The binder covers a mostly helical surface of a PadR family transcriptional regulator from Actinophytocola sp., where small and hydrophobic side chains lie among charged ones. The binder is a nanobody, numbered sequentially along its chain. Every structure here, and every gain, loss or tie, is a computational estimate rather than a measurement.

Target sequence: MQEEKPLRITRAVVLVAQALLDKADERQWGYDVAQRAGVSSNALYQVLGRFYERGYLADGWEDVDPAEKRPPRRYYTITPDGLARLGAILAHARQDRRFAGLNLNPGLAQ

Starting nanobody: QVQLVESGGGLVQAGGSLRLSCTASGRTSILDVFAWFRQAPGKEREFLATVDWSDGSTYYMDSVKGRFTISRDKGKNTVYLQMDSLKPEDTAVYYCTAFDQKSPGYAYWGQGTQVTVSS

Modelled complex:
């Protein structure tokens, strides 16, 4: 069994975390998250997979009217652990020069 | 192995202030992030703010940004939520949570403290 690896904080991780928290109390679909985050689908699903494995996200499938002959879409919701952890990621990113160009939600600790 | 106890809740008039405290005991060295949530009657639990235990950096949801301040005092194993400019819609049970750096997805929760804001 592979041991859990540290989560490396990349620009894609920060951008996806921000996109998720922008709609923190809603069900979210991967395509919409990628668009808000400004990342490729490949980068998005790699980041979502890491968040899911760490328990930051739960998933489900939308209810589809049986008359609509289409498959349901997978959605994500953020767990309580995920909300706090994604928030901490953004808090650190504001102070990290690697992410200085990102318009992250500022802390109001003062 | 970790216990969180909130205190400082109560009744306050709109426009007033309260400071909530959350004191951690037990094996607190495993904790790295603390957060405040609240739940009003008939509503879903709402995330408010987080603080990194190590460096004190913070993140706030827009609903409380500018009115609430999360902070910590490592010497007292305590996290605070300073709540200013309180409104009746802030009425809720407030929960402290803490997160173990080695147990992904696992959170410790306090029992909650009631905050009631009257007009």
């Amino acid at each position: 069994m592979q041991e859990e690896k540290p989560l490396r904080i990349t620009r894609a991780v920060v951008l996806v975390a921000q996109a998720l928290l922008d709609k923190a109390d809603e069900r979210q679909w991967g395509y919409d998250v990628a668009q808000r985050a400004g990342v490729s689908s490949n980068a998005l699903y790699q980041v979502l997979g890491r968040f899911y494995e760490r328990g930051y996200l739960a998933d489900g499938w939308e209810d589809v009217d049986p008359a609509e002959k289409r498959p349901p879409r997978r959605y994500y919701t953020i767990t309580p652990d995920g909300l706090a952890r994604l928030g901490a990621i953004l808090a650190h990113a504001r102070q990290d020069r690697r992410f200085a160009g990102l318009n992250l939600n500022p802390g109001l600790a003062q | 192995q970790v216990q969180l106890v909130e205190s400082g809740g109560g009744l306050v008039q709109a426009g007033g202030s309260l400071r909530l405290s959350c004191t951690a005991s037990g094996r607190t060295s495993i904790l790295d992030v603390f957060a405040w949530f609240r739940q009003a009657p008939g509503k879903e639990r709402e995330f408010l703010a987080t603080v990194d235990w190590s460096d004190g950096s913070t993140y706030y949801m827009d609903s409380v940004k500018g009115r609430f301040t999360i902070s910590r005092d490592k010497g007292k194993n305590t996290v605070y939520l300073q709540m200013d400019s309180l409104k009746p819609e802030d009425t809720a049970v407030y929960y402290c949570t803490a997160f173990d750096q080695k147990s992904p997805g696992y959170a410790y929760w306090g029992q909650g403290t009631q905050v009631t804001v009257s007009s």

The binder's framework and CDR2 lie along the target helix running from Pro80 to Gln95, while CDR3 reaches target Arg54 and Asp81. Each trial modifies the reference, meaning the best design so far.

## Trial 1: S54D

Binder Ser54 in CDR2 has no lasting target contact. Carrying S54D, the modelled complex appears less stable than the reference, which stands. The aspartate finds no partner either, so contacts do not explain the loss.

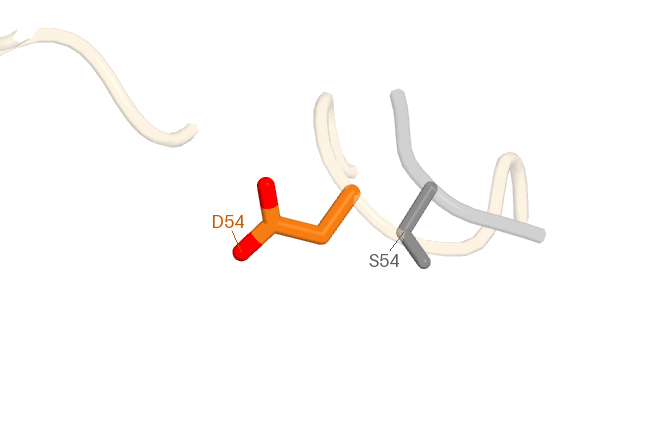
S54D, with no target residue near enough to draw; close-ups show old side chains in gray, new ones in orange and target residues in blue. In every panel, a dashed line is a polar contact in that particular model; a bond that most other predictions lack is treated as absent in the text.

## Trial 2: S103K

Binder Ser103 in CDR3 also lacks a steady partner. The S103K variant's predicted affinity rises above that of the reference, and the substitution is kept. Lysine makes no steady contact, so the benefit may be indirect.

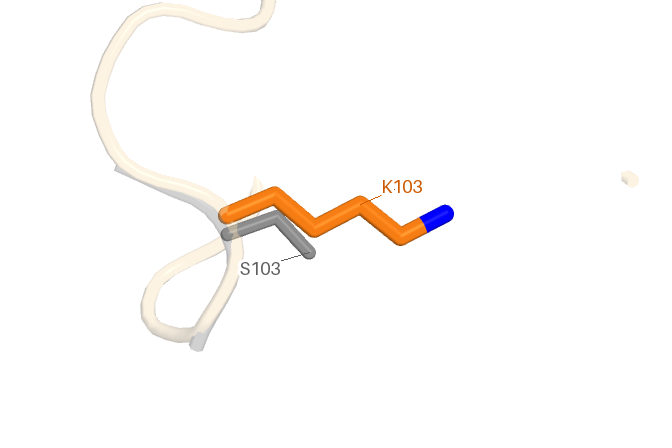
S103K, with no target residue close enough to show.

## Trial 3: D32W, P104D

Binder Asp32 in CDR1 forms a salt bridge with target Arg85, and Pro104 in CDR3 rests against target Arg54. With D32W and P104D, predicted binding appears greatly diminished, and both are dropped. No reliable pose emerges. Losing the charge pair or proline's rigidity could be responsible.

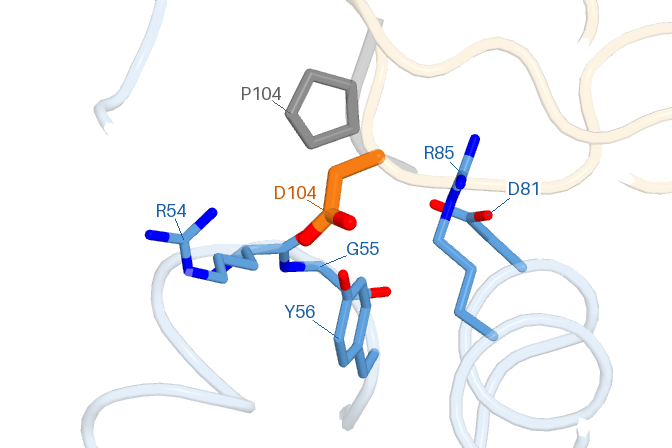
P104D overlaid on the reference pose, near target Arg54, Asp81 and Arg85.

## Trial 4: P104W, G105N

Binder Pro104 leans on target Arg54, and the backbone of Gly105 hydrogen-bonds to target Asp81. The predicted affinity conferred by P104W and G105N trails far behind the reference, which remains. The binder's placement is uncertain; replacing proline and glycine together may reshape the loop.

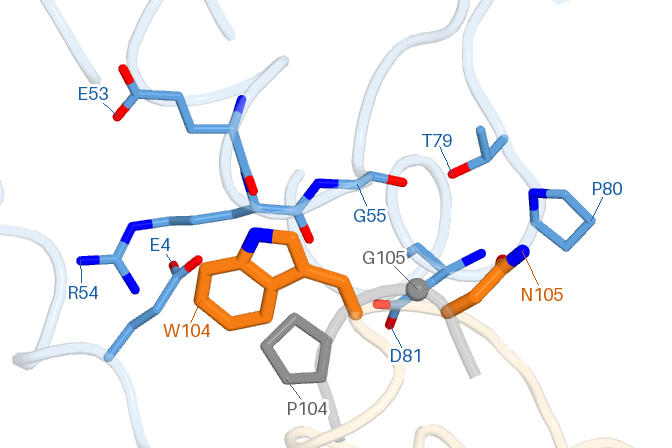
P104W and G105N overlaid on the reference pose, near target Arg54, Gly55 and Asp81.

## Trial 5: D32Q, V33M, F99D, P104T

In CDR1, Asp32 pairs with target Arg85, and Val33 grazes target Ala84, Arg85 and Ala88. In CDR3, Phe99 covers target Pro80, Asp81 and Ala84, and Pro104 meets target Arg54. Together, the four substitutions sharply weaken the predicted interaction and are discarded. No dependable pose results, though an aspartate at 99 could plausibly repel target Asp81.

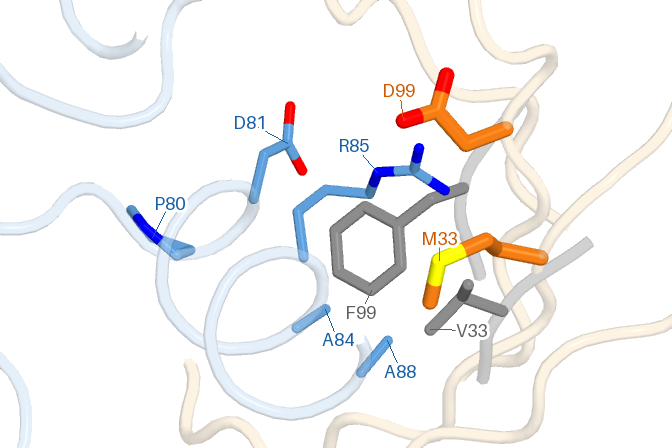
F99D and V33M beside target Pro80, Asp81, Ala84, Arg85 and Ala88.

## Trial 6: D52I, S57L, K102Y, G105R

In CDR2, Asp52 and Ser57 hydrogen-bond to target His92. In CDR3, Lys102 has no steady partner, and the Gly105 backbone bonds to target Asp81. Compared with the reference, these substitutions produce tighter predicted binding, and all four carry forward.

Ile52 now lies against target Ala88 and His92, and Leu57 against target Ala91, His92 and Gln95. Arg105 contacts target Gly55 and hydrogen-bonds to the backbone of target Tyr52. Binder Tyr102 has no steady contact, and binder Lys65 ends up near the like-charged target Arg94. Covering the helix's alanines with aliphatic side chains may outweigh the lost hydrogen bonds, but no single substitution can be credited.

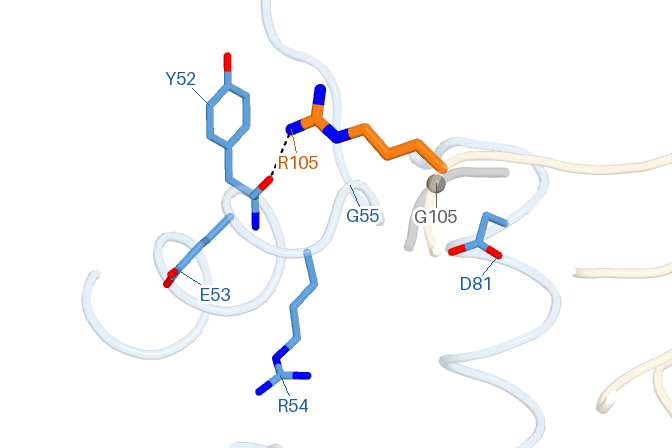
G105R among target Tyr52, Glu53, Arg54, Gly55 and Asp81.

## Trial 7: L57F, T58V, F99Y, P104L

Binder Leu57 covers target Ala91, His92 and Gln95, and Thr58 brushes target Ala91. Phe99 sits on target Pro80, Asp81 and Ala84, while Pro104 skims target Arg54, Asp81 and Arg85. Carrying these four substitutions, the modelled complex appears much less stable, so the reference holds. The pose is unresolved, and added bulk is only one possible cause.

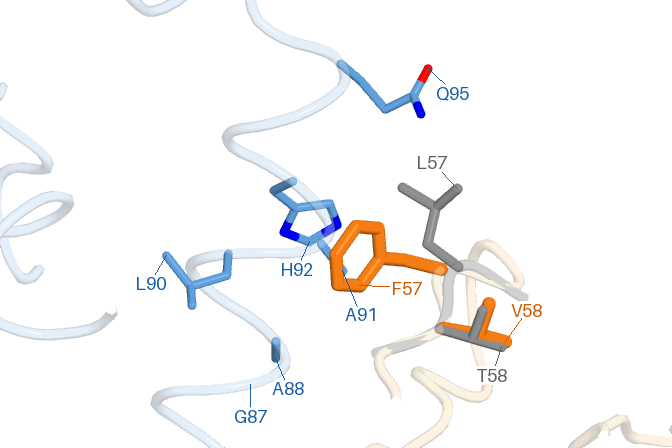
L57F and T58V overlaid on the reference pose, near target Ala91, His92 and Gln95.

## Trial 8: Y59W, Q101Y

Binder Tyr59 in CDR2 nestles against target Leu21, Gly87, Leu90 and Arg94; Gln101 in CDR3 just reaches target Arg85. With Y59W and Q101Y, predicted affinity sinks far below the reference, and neither is kept. No credible pose is found. Tryptophan may be too broad for the tyrosine's site, although Q101Y could also contribute.

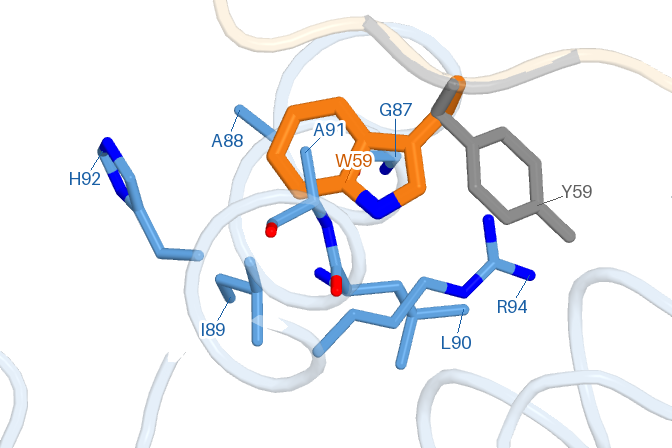
Y59W overlaid on the reference pose, near target Gly87, Leu90 and Arg94.

## Trial 9: F99P, A107S

In CDR3, Phe99 contacts target Pro80, Asp81 and Ala84, while Ala107 has no lasting partner. In the presence of F99P and A107S, predicted binding appears enhanced, and this becomes the reference.

Pro99 fits against target Asp81, Ala84 and Arg85, and Ser107 hydrogen-bonds to target Asp81. Binder Val33 settles on target Ala88, while binder Asp100 loses its backbone bond to target Arg85. Proline may stiffen the loop while the small hydroxyl satisfies the carboxylate, though their contributions cannot be separated.

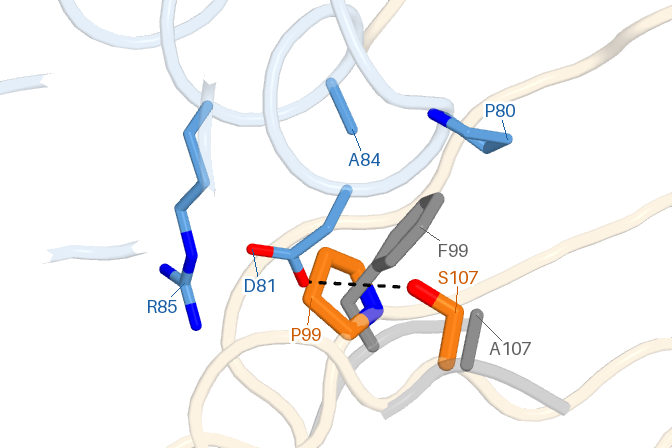
F99P and A107S beside target Pro80, Asp81, Ala84 and Arg85.

## Trial 10: I52Y, Y102L

Binder Ile52 touches target Ala88 and His92; binder Tyr102 has no steady contact. The predicted affinity conferred by I52Y and Y102L falls well short of the reference, and both are rejected. The new tyrosine retains target His92 but loses Ala88, and Leu102 finds no partner. The ring may fit poorly against the helix, though an indirect effect from position 102 remains possible.

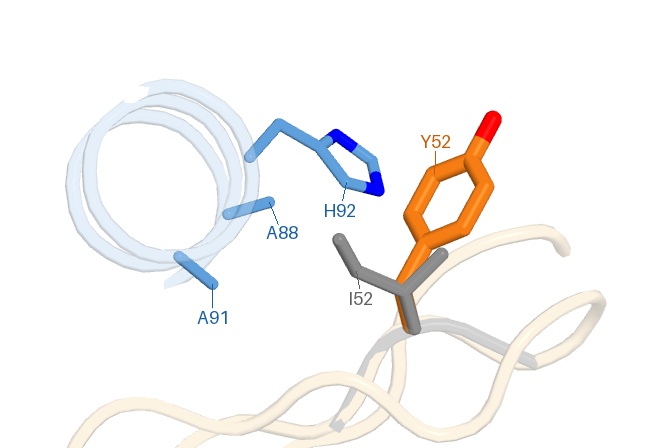
I52Y beside target Ala88, Ala91 and His92.

## Trial 11: S107R

Binder Ser107 hydrogen-bonds to target Asp81. S107R greatly weakens the predicted interaction, so serine stays. Arginine does form a salt bridge with that aspartate, but binder Thr50 loses its hydrogen bond to the backbone of target Ala84, and binder Pro99 loses contact with the same alanine. The long side chain seems to gain a charge pair at the expense of the surrounding fit.

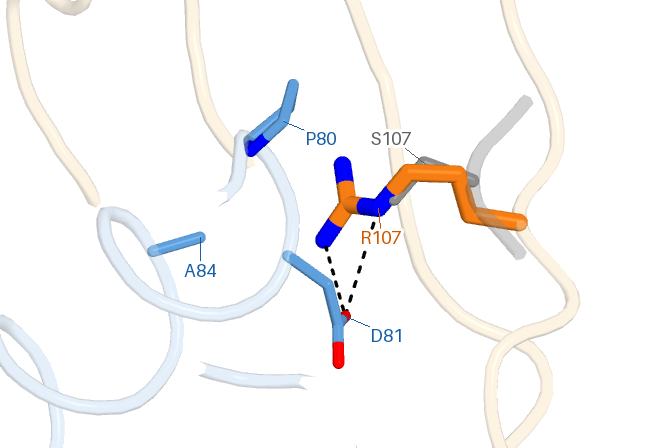
S107R beside target Pro80, Asp81 and Ala84.

## Trial 12: R105K

Binder Arg105 lies on target Gly55 and bonds to the backbone of target Tyr52. R105K produces roughly equivalent predicted binding, and the reference keeps arginine. Lysine preserves the Gly55 contact without the hydrogen bond, suggesting that this bond adds little.

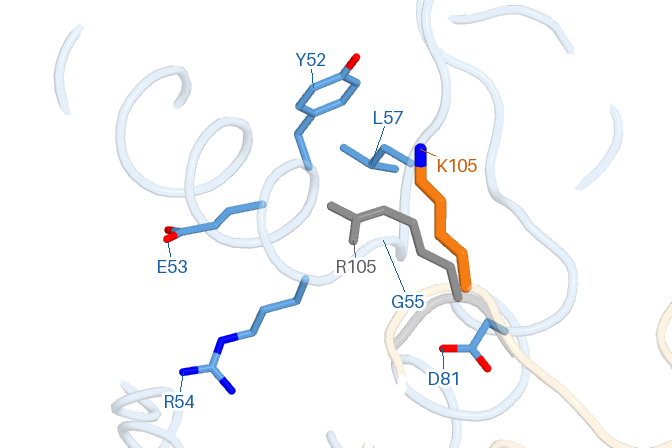
R105K near target Tyr52, Arg54, Gly55 and Asp81.

## Trial 13: T50F, D55N, T58F, S107R

In CDR2, Thr50 bonds to the backbone of target Ala84 and touches target Gly87, Asp55 bonds to target His92, and Thr58 grazes target Ala91. Binder Ser107 bonds to target Asp81. Carrying these substitutions, the modelled complex appears far less stable, and none is retained. There is no trustworthy pose. S107R is already costly alone, and phenylalanine at 50 may also crowd the helix.

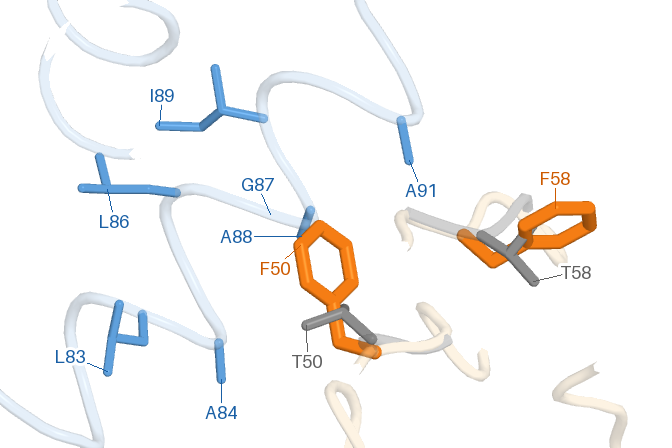
T50F and T58F overlaid on the reference pose, near target Ala84, Gly87 and Ala91.

## Trial 14: I52F, Y102W, P104T, S107R

Binder Ile52 meets target Ala88 and His92, Tyr102 has no steady partner, Pro104 skims target Arg54, and Ser107 bonds to target Asp81. This variant's predicted affinity drops far below the reference, which is unchanged. The pose is again undetermined, and S107R may account for much of the loss.

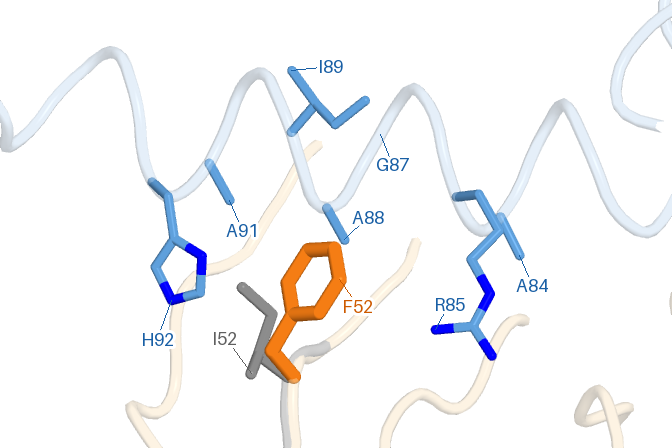
I52F overlaid on the reference pose, near target Ala88, Ala91 and His92.

## Trial 15: L57T, P104Y

Binder Leu57 spans target Ala91, His92 and Gln95, while Pro104 lightly touches target Arg54. With L57T and P104Y, predicted binding appears diminished, and the pair is set aside. Thr57 reaches only target Gln95. Tyr104 contacts target Glu4 and Arg54 and bonds to the backbone of target Lys5, but this apparently cannot offset reduced helix coverage or the loss of proline.

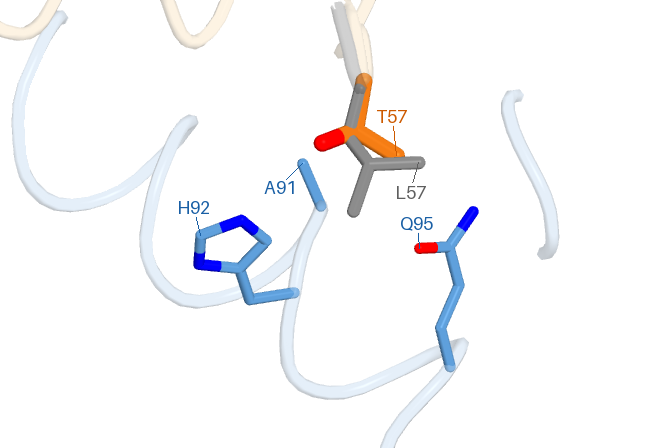
L57T beside target Ala91, His92 and Gln95.

## Trial 16: T50N, I52F, D55Y, L57A

Binder Thr50 engages target Ala84 and Gly87, Ile52 touches target Ala88 and His92, Asp55 bonds to target His92, and Leu57 covers target Ala91, His92 and Gln95. The predicted affinity conferred by these four substitutions trails the reference badly, and all are dropped. No convincing pose forms, perhaps because so much of CDR2's contact with the helix changes at once.

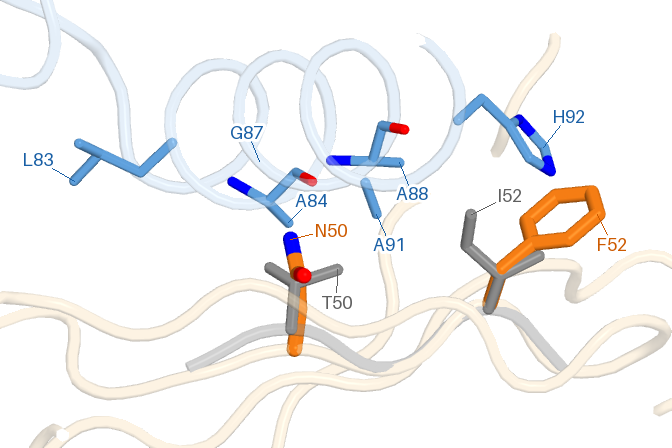
T50N and I52F overlaid on the reference pose, near target Ala84, Gly87, Ala88 and His92.

## Trial 17: I30L, I52S, Q101R, Y106K

Binder Ile30 in CDR1 has no lasting contact, and Ile52 rests on target Ala88 and His92. In CDR3, Gln101 and Tyr106 brush target Arg85 and Asp81, respectively. The four substitutions leave the predicted interaction about the same, and the reference stays.

Ser52 only grazes target His92, Arg101 skims target Glu4 and Arg85, Lys106 brushes target Asp81, and Leu30 has no steady partner. Binder Ala35 gains contact with target Ala84, and binder Asp100 regains its backbone bond to target Arg85. These gains may compensate for the lost packing, or isoleucine at 52 may simply be dispensable.

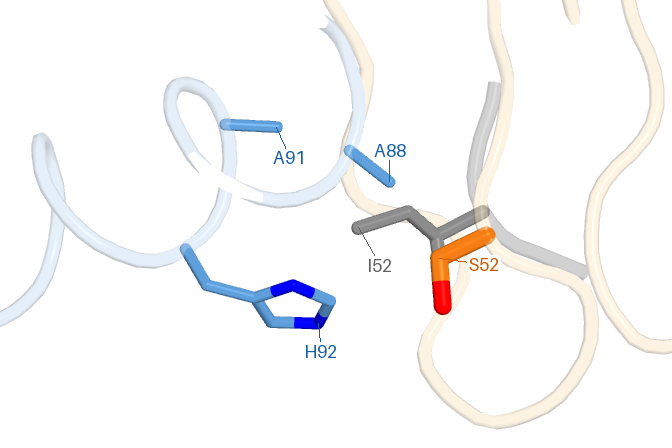
I52S beside target Ala88, Ala91 and His92.

## The resulting design

The best design comes from trial 9 and carries D52I, S57L, F99P, K102Y, S103K, G105R and A107S. It has a confidently modelled interface and is predicted to bind much better than the starting nanobody.

Final sequence: QVQLVESGGGLVQAGGSLRLSCTASGRTSILDVFAWFRQAPGKEREFLATVIWSDGLTYYMDSVKGRFTISRDKGKNTVYLQMDSLKPEDTAVYYCTAPDQYKPRYSYWGQGTQVTVSS

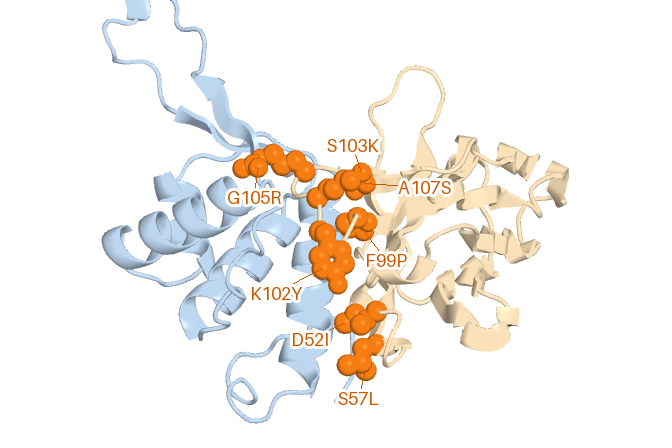
The whole final complex, with the target pale blue, the binder pale orange and side chains that differ from the start as orange spheres.

## What the target wants

The predictions favor close coverage of the target helix from Pro80 to Gln95. The binder's framework aromatics Phe37, Phe47 and Trp109 cover the Pro80 and Leu83 end. Compact Val33, Thr50 and Pro99 surround target Ala84, and Tyr59 lies against target Leu21, Gly87 and Leu90. Near target His92, the favored combination is aliphatic side chains at binder 52 and 57, although serine at 52 is tolerated alongside other changes.

Polar contacts flank this packing: binder Asp32 with target Arg85, Asp55 with target His92, and a small hydroxyl at 107 with target Asp81. Either arginine or lysine suits binder 105, beside target Gly55. Lysine at 103 is favored and aspartate at 54 disfavored, for reasons the contacts do not reveal.

The clearest thing to avoid is arginine at binder 107, despite its salt bridge. Variants with aromatics at 50 or 52, larger rings at 57 or 59, or a replacement for Asp32 or Pro104 also fare worse in the predictions, though always in combination with other substitutions.